The target is an Fe2OG dioxygenase domain-containing protein from Oceanospirillaceae, possibly one domain of a longer chain. Its binding site consists mostly of loops and strands, mixing hydrophobic, polar and charged side chains. The binder is a 118-residue nanobody.

Target sequence: MTDSLLTKEQIQPPDYWLKNDFIAEHDAHAFFTQLLTQLPWRQDKIKMFGKEVEIPRLQVFMGDSGVEYTYSNLTLNTHPWHPTVLEIRNRIQALTGSTFNAALLNYYRNGQDSMGWHQDNEPELGDAPIIASVSLGASRPFMLRHLTDKQRKEQLILNNGSLLWMGPKLQAQWQHSLPKRPTSQSARINLTFRQVLTQKT

Starting nanobody: EVQLVESGGGLVQPGGSLRLSCTASGMGSFSYIMGWYRQAPGNQRELAATILSNGRIYYADSVKGRFTISRDKNTVYLQMNSLKPEDTAVYYCHLELQPGGVESLDYWGQGTQVTVSS

This is the structural model for those sequences.
Amino acid sequence: MTDSLLTKEQIQPPDYWLKNDFIAEHDAHAFFTQLLTQLPWRQDKIKMFGKEVEIPRLQVFMGDSGVEYTYSNLTLNTHPWHPTVLEIRNRIQALTGSTFNAALLNYYRNGQDSMGWHQDNEPELGDAPIIASVSLGASRPFMLRHLTDKQRKEQLILNNGSLLWMGPKLQAQWQHSLPKRPTSQSARINLTFRQVLTQKT
Amino acid sequence: EVQLVESGGGLVQPGGSLRLSCTASGMGSFSYIMGWYRQAPGNQRELAATILSNGRIYYADSVKGRFTISRDKNTVYLQMNSLKPEDTAVYYCHLELQPGGVESLDYWGQGTQVTVSS
């Protein structure tokens, strides 16, 4: 079922909505600068085949008090909400009717930074979650592919100030990635909003 | 280093049963997709059944109700019942690791022949 505020004309197969002018360009530039300079970005490491490997991007996780989240077997520190991130969340919630209590922010320093094929399927998110992604800075290609029929692919271009709303059917049946763009020198910040469902405190 | 060890397969009469298994070593605790694809002579390789690390299962329409995929730790089983001559194919174990932080990795078994013939 689509969210109550989104229409059938807005939602595209397989189950997403891309709004290119969600944040006006000058505001998006200001938000980019604020988040880039004010957040405690960290490049985390994961252990693969006996070696530590740096992920090809920096991250910050934030959310409501008591929210905990594990990603790629890495338990992330939950920071308090930054005011700019809350403003963006509030705009998404008003526009879409979807609600979110956490955000994973990704900082891609240039086109060499990336995110591999994956689903947002951590247990804390429940089955087939809704994810809202806001892009600031450089445009990057964003790839979707069907989970079990890999020849079914979609490419989206995520521009500065855009919102990508990804619905439950997309999350259940499709993977996504942000491929490298080797010649790009420009930075991108992505804010992925999510609803963390079960919290044991 | 990931390794896949396949077993099972063979020759069976129509209506018979076979059980395939595939054991993955070296996976770590990452998210994954694991299961079987099959390739009959003259055809492209196609999905038969798969299970995700979160427990979600997917079957091709051609095998629903006859095949059952299951998992015990790092071993995945494909129970094939009510076999038909159309099920004759090489069955390949497939593993896609999804570390999340880096690019995903695909691994294929060497393949196991299943022949359904009277």

Every structure and binding effect here is computed, and none is measured. Numbering runs sequentially along each chain, and contacts name the binder's residue first, the target's second. Each round modifies the reference, the best design so far.

What do R56L, Y58M and E103L do together? In CDR2, Arg56 forms a salt bridge with Asp127 and Tyr58 rests on Thr148; CDR3's Glu103 grazes Gly116.

Prediction: The variant binds much more weakly. No reliable pose emerges, so contacts cannot explain it, though removing a salt bridge and an aromatic ring may be costly.

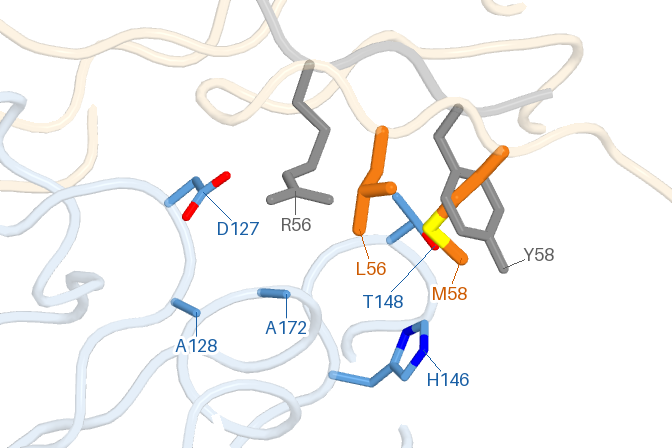
Y58M and R56L near target Asp127 and Thr148, with old side chains gray, new ones orange and target residues blue. The close-ups each come from a single predicted structure, whose polar contacts are dashed; some don't hold up in repeat predictions, and the text doesn't count them.

What about I33L, H94Y and P99A? CDR1's Ile33 packs against Leu147. In CDR3, His94 has no steady partner, while Pro99 contacts Met48 and hydrogen-bonds through its backbone to Ser72.

Prediction: Binding tightens, making this the reference. Leu33 and Ala99 keep the packing, and Tyr94 brushes Lys150. Despite lost bonds to target Ser72 and Tyr71, Tyr37 now bonds to Thr148, Gly101 to Gly116 and Ser104 to Arg145. Removing proline may let CDR3 resettle.

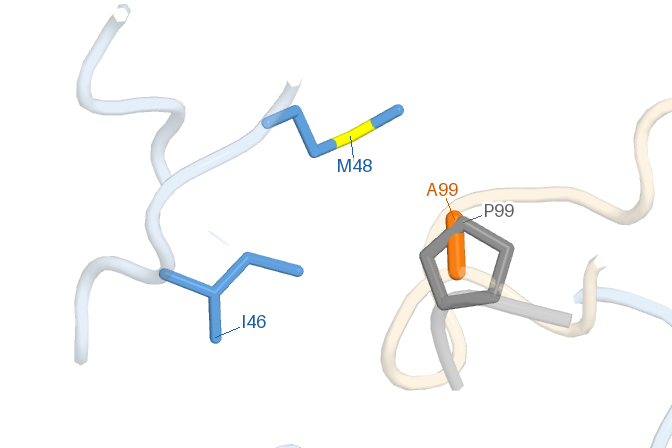
P99A beside target Ile46 and Met48.

How do F30Y and L33I fare, when CDR1's Phe30 lies against Met48 and Leu33 against Leu147?

Prediction: This pair binds more weakly. Tyr30 hydrogen-bonds to the backbone of Lys47, Met48 and Phe49, and Ile33 retains Leu147, but Ser104 loses Arg145. The new bonds may not repay stripping water from the hydroxyl.

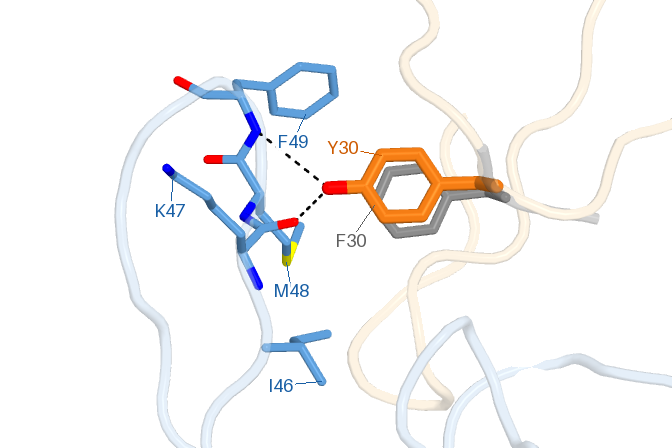
F30Y beside target Lys47, Met48 and Phe49.

What follows from G100T and G101N in CDR3? Gly100 only skims Ile46, Arg57, Tyr71 and Ser72; Gly101's backbone bonds to Arg57 and Gly116.

Prediction: The design binds more tightly and becomes the reference. Thr100 takes over both backbone bonds, adds hydrogen bonds to Arg57 and Tyr71, and packs against Tyr71, Met115 and His118. Asn101 meets Ile46, and Ser31 bonds to Asn121. Replacing glycines probably fills space and steadies the loop, although Ala99 and Val102 lose packing.

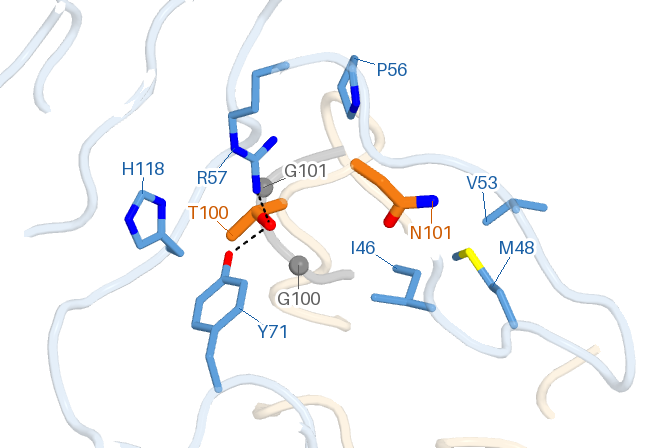
G100T and G101N near target Ile46, Arg57 and Tyr71, with the old binder overlaid on the new pose.

What happens with L52V and E96D? CDR2's Leu52 leans on Leu147; CDR3's Glu96 forms salt bridges with Arg145 and Lys150 and a hydrogen bond with Gln175.

Prediction: Binding is much tighter, and both substitutions enter the reference. Asp96 keeps all three partners, while Val52 only brushes the target. Val2 gains packing on Phe49, and Arg56 on Ala172. Shorter side chains may let the surfaces settle together.

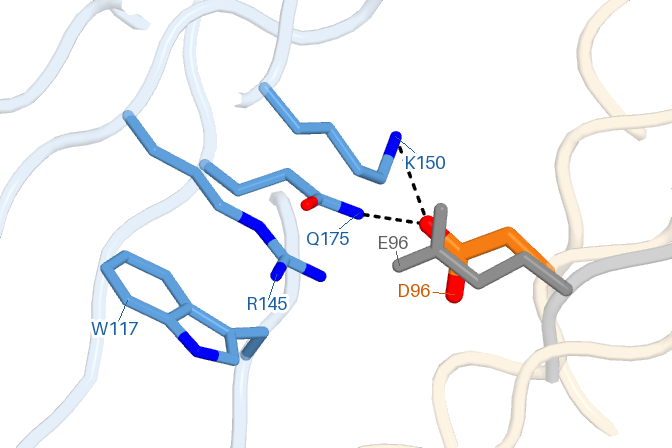
E96D among target Arg145, Lys150 and Gln175.

And F30L with S31A? In CDR1, Phe30 covers Ile46 and Met48, and Ser31 hydrogen-bonds to Asn121.

Prediction: Much weaker binding results. Neither replacement holds a steady contact. Tyr32 picks up Gln119 and Asn121, apparently too little to replace the ring and hydroxyl.

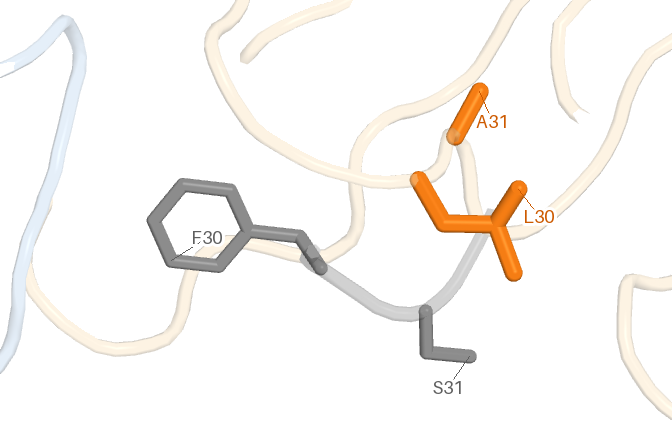
F30L and S31A, with the old binder overlaid on the new pose and no target residue close enough to draw.

Where do L33Y, Q98Y and D106W lead? Leu33 contacts Leu147. In CDR3, Gln98 packs on His118 and bonds to Gln119, while Asp106 grazes Arg145 and Lys150.

Prediction: The nanobody binds far more weakly. Tyr33 bonds to Gln119 and Gln175, but Tyr98 keeps only His118, and Trp106 scarcely reaches Arg145. The pose shifts and Tyr37 loses Thr148, suggesting the added bulk fits poorly.

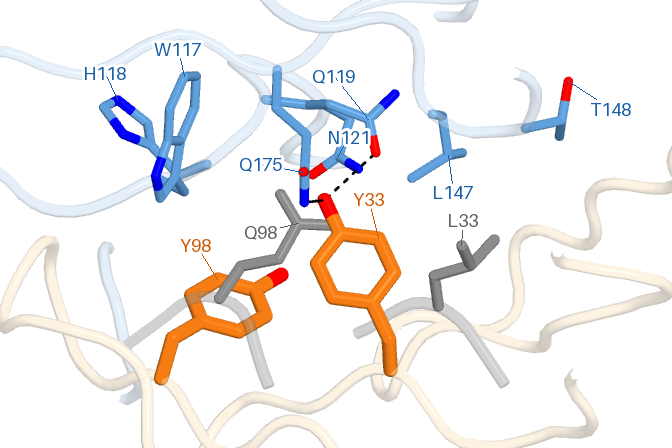
L33Y and Q98Y near target His118, Gln119 and Leu147.

How about L33F and N101F, where Leu33 touches Leu147 and Asn101 touches Ile46?

Prediction: Binding weakens sharply. Phe33 adds Thr148, and Phe101 spreads across Ile46, Met48, Val53 and Ile55. These richer contacts do not explain the decline.

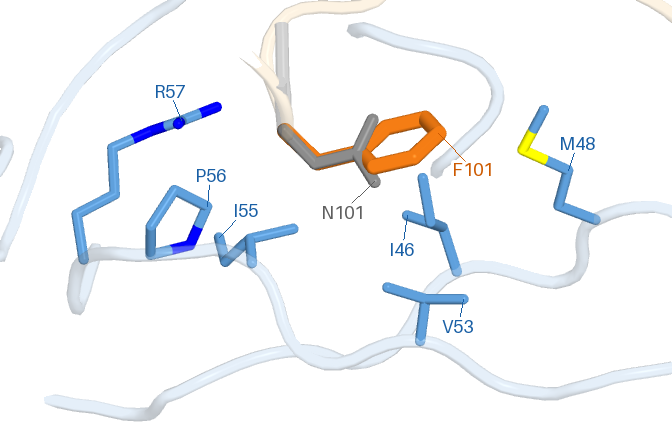
N101F among target Ile46, Met48, Val53 and Ile55.

What if V52L and Y94H restore two starting residues? Val52 lightly touches Gln119, Asn121 and Leu147, and Tyr94 skims Lys150.

Prediction: The variant binds more weakly. Leu52 packs on Asn121, and His94 still skims Lys150. Asp106 gains a salt bridge to Lys150, but Asp96 loses its bridge to Arg145, perhaps the more valuable one.

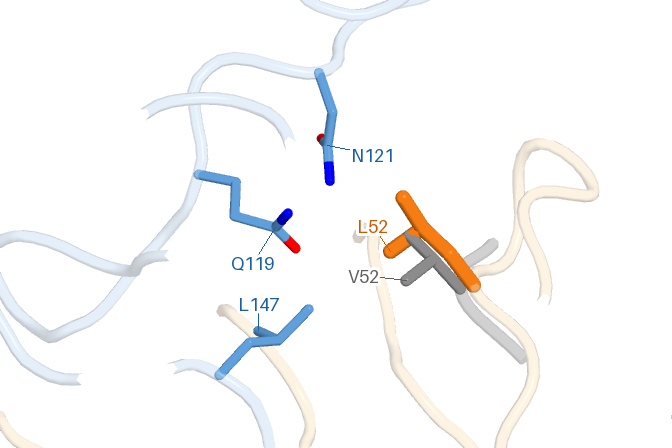
V52L near target Gln119, Asn121 and Leu147.

What comes of F30Y, L33F and N54D? Phe30 rests on Ile46 and Met48, Leu33 on Leu147, and CDR2's Asn54 grazes Asn121 and Asp127.

Prediction: Binding is far weaker, with a shifted pose. Tyr30 moves to Phe49, Phe33 stays on Leu147, and Asp54 has no steady partner. Larger CDR1 residues, or repulsion from target Asp127, could be responsible.

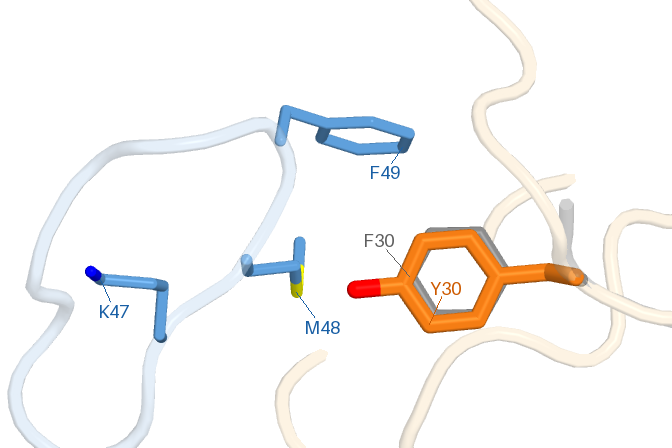
F30Y near target Met48 and Phe49, with the old binder overlaid on the new pose.

What is the effect of L33K and L105S? Leu33 sits against Leu147, and CDR3's Leu105 against Met48 and Phe49.

Prediction: The design binds much more weakly. Lys33 retains Leu147 and bonds to its backbone, but brings positive charge close to Lys150. Ser105 loses the hydrophobic patch. Both plausibly hurt.

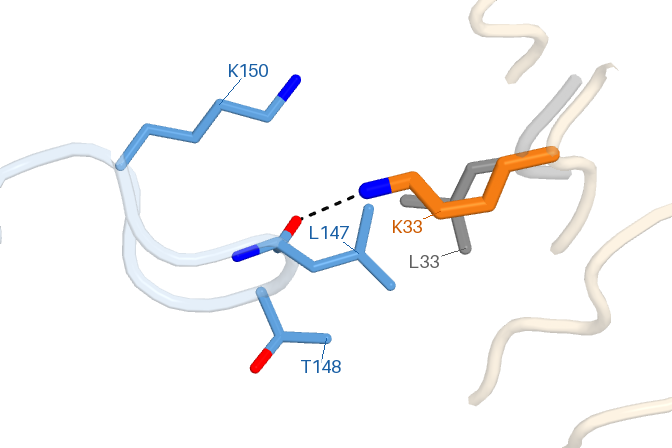
L33K near target Leu147 and Lys150.

How do S29D, L33S and Y94Q compare? CDR1's Ser29 brushes Asn73, Leu33 packs on Leu147, and Tyr94 brushes Lys150.

Prediction: They weaken binding greatly. Asp29 makes a backbone bond to Asn73, and Gln94 remains peripheral. Ser33 loses Leu147 and Asp96 loses Arg145, which probably outweighs the gains.

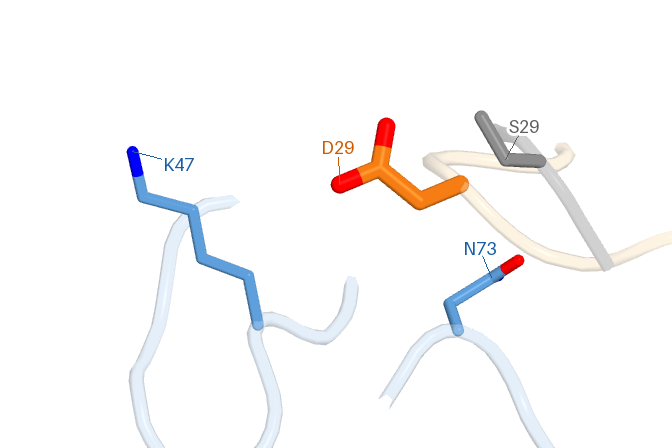
S29D near target Lys47 and Asn73.

What about S31A, L97P and E103L? Ser31 bonds to Asn121; in CDR3, Leu97 packs on Phe49 and Glu103 pairs backbones with Trp117.

Prediction: Again binding is much weaker. Ala31 loses its bond, Pro97 keeps Phe49, and Leu103 trades Trp117 for Met48. The pose shifts and Phe30 loses its packing, possibly because CDR3 is reshaped.

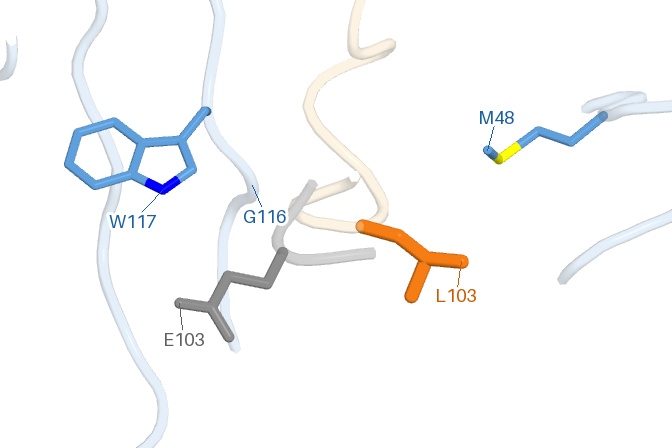
E103L near target Met48 and Trp117.

What do V52L, T100P and V102I bring? Val52 skims Gln119, Asn121 and Leu147, and CDR3's Val102 skims Met48, Gly116 and Trp117. Thr100 now hydrogen-bonds to Arg57, Ser72 and Gly116 and packs on Met115 and His118.

Prediction: The trio binds far more weakly. Leu52 packs on Leu147 and Ile102 on Met48. Pro100 keeps the backbone bonds but lacks threonine's hydroxyl, so lost side-chain bonds to target Arg57 and Ser72 may contribute.

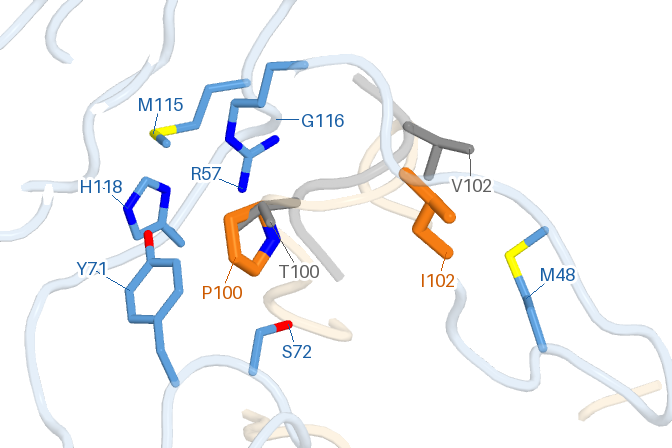
T100P and V102I near target Met48, Arg57 and Ser72.

And N54H with N101I? Asn54 grazes Asn121 and Asp127, while Asn101 contacts Ile46.

Prediction: Binding becomes much weaker. His54 packs on Asn121 and Pro123; Ile101 reaches Ile46, Met48, Val53, Ile55 and Pro56. Yet Val2 loses Phe49, and Tyr58 loses Leu147 and Ala172. Local gains may disturb the wider fit.

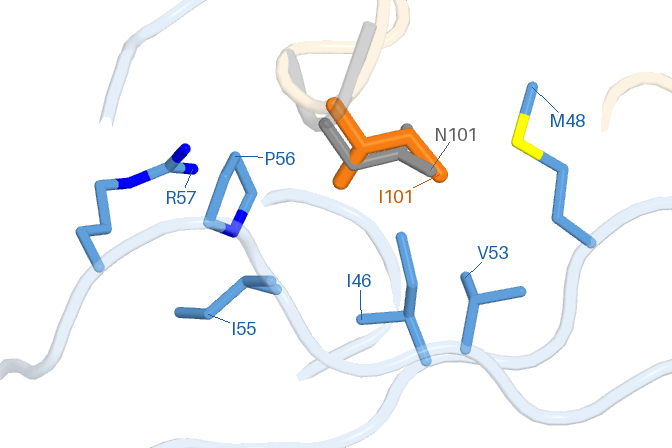
N101I among target Ile46, Met48, Val53 and Ile55.

What happens with F30Y, T100W and L105A? Phe30 covers Ile46 and Met48, Thr100 bonds to Arg57, Ser72 and Gly116, and Leu105 covers Met48 and Phe49.

Prediction: This design binds much more weakly. Tyr30 bonds to Lys47's backbone but leaves Ile46. Trp100 packs on Tyr71 and His118 without bonding to Arg57 or Ser72, and Ala105 loses contact. Several anchors probably suffer at once.

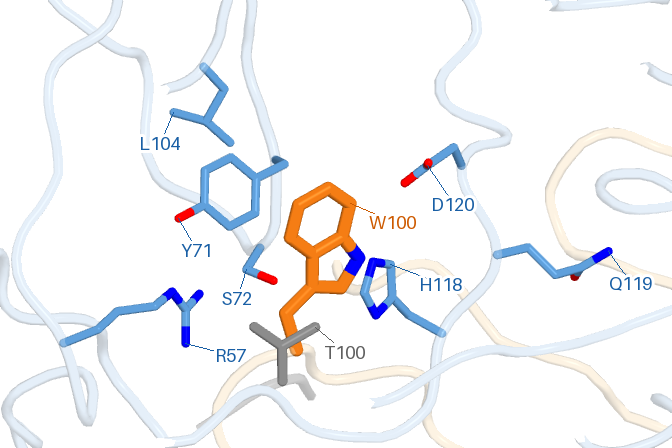
T100W near target Arg57, Tyr71 and His118.

The best design is the fifth round's, carrying I33L, L52V, H94Y, E96D, P99A, G100T and G101N. It is predicted to bind much more tightly than the start, with a confidently modelled interface.

Final nanobody: EVQLVESGGGLVQPGGSLRLSCTASGMGSFSYLMGWYRQAPGNQRELAATIVSNGRIYYADSVKGRFTISRDKNTVYLQMNSLKPEDTAVYYCYLDLQATNVESLDYWGQGTQVTVSS

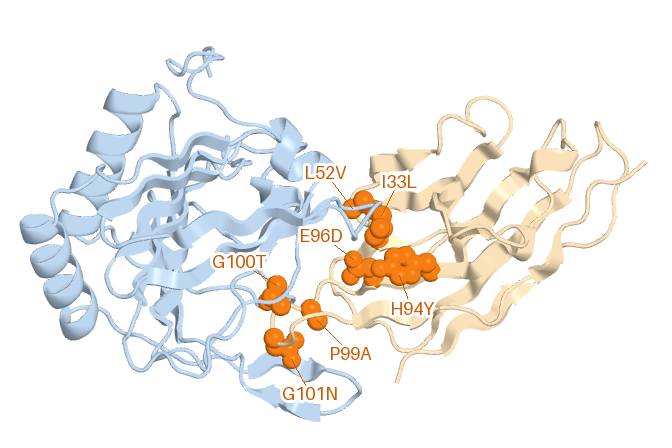
The final complex, target pale blue and binder pale orange, with side chains that differ from the start as orange spheres.

What does this target want? Substitutions always came in groups, so individual preferences are inferred. The predictions favor hydrophobic binder residues, Phe30, Leu97 and Leu105, over the target's Ile46, Met48 and Phe49 patch, with Leu33 and Tyr58 against Leu147 and a compact Val52 nearby. They favor matched charges: Asp96 against Arg145 and Lys150, and Arg56 against Asp127. Hydrogen bonds complete the fit, from Thr100 to Arg57, Ser72 and Gly116, Ser31 to Asn121, Gln98 to Gln119, and backbone to backbone from Glu103 to Trp117.

In the binder, the predictions disfavor designs with tyrosine at 30, aromatic or polar residues at 33, proline or tryptophan at 100, large hydrophobic residues at 101, or a shortened side chain at 105. Extra contacts alone do not ensure tighter predicted binding.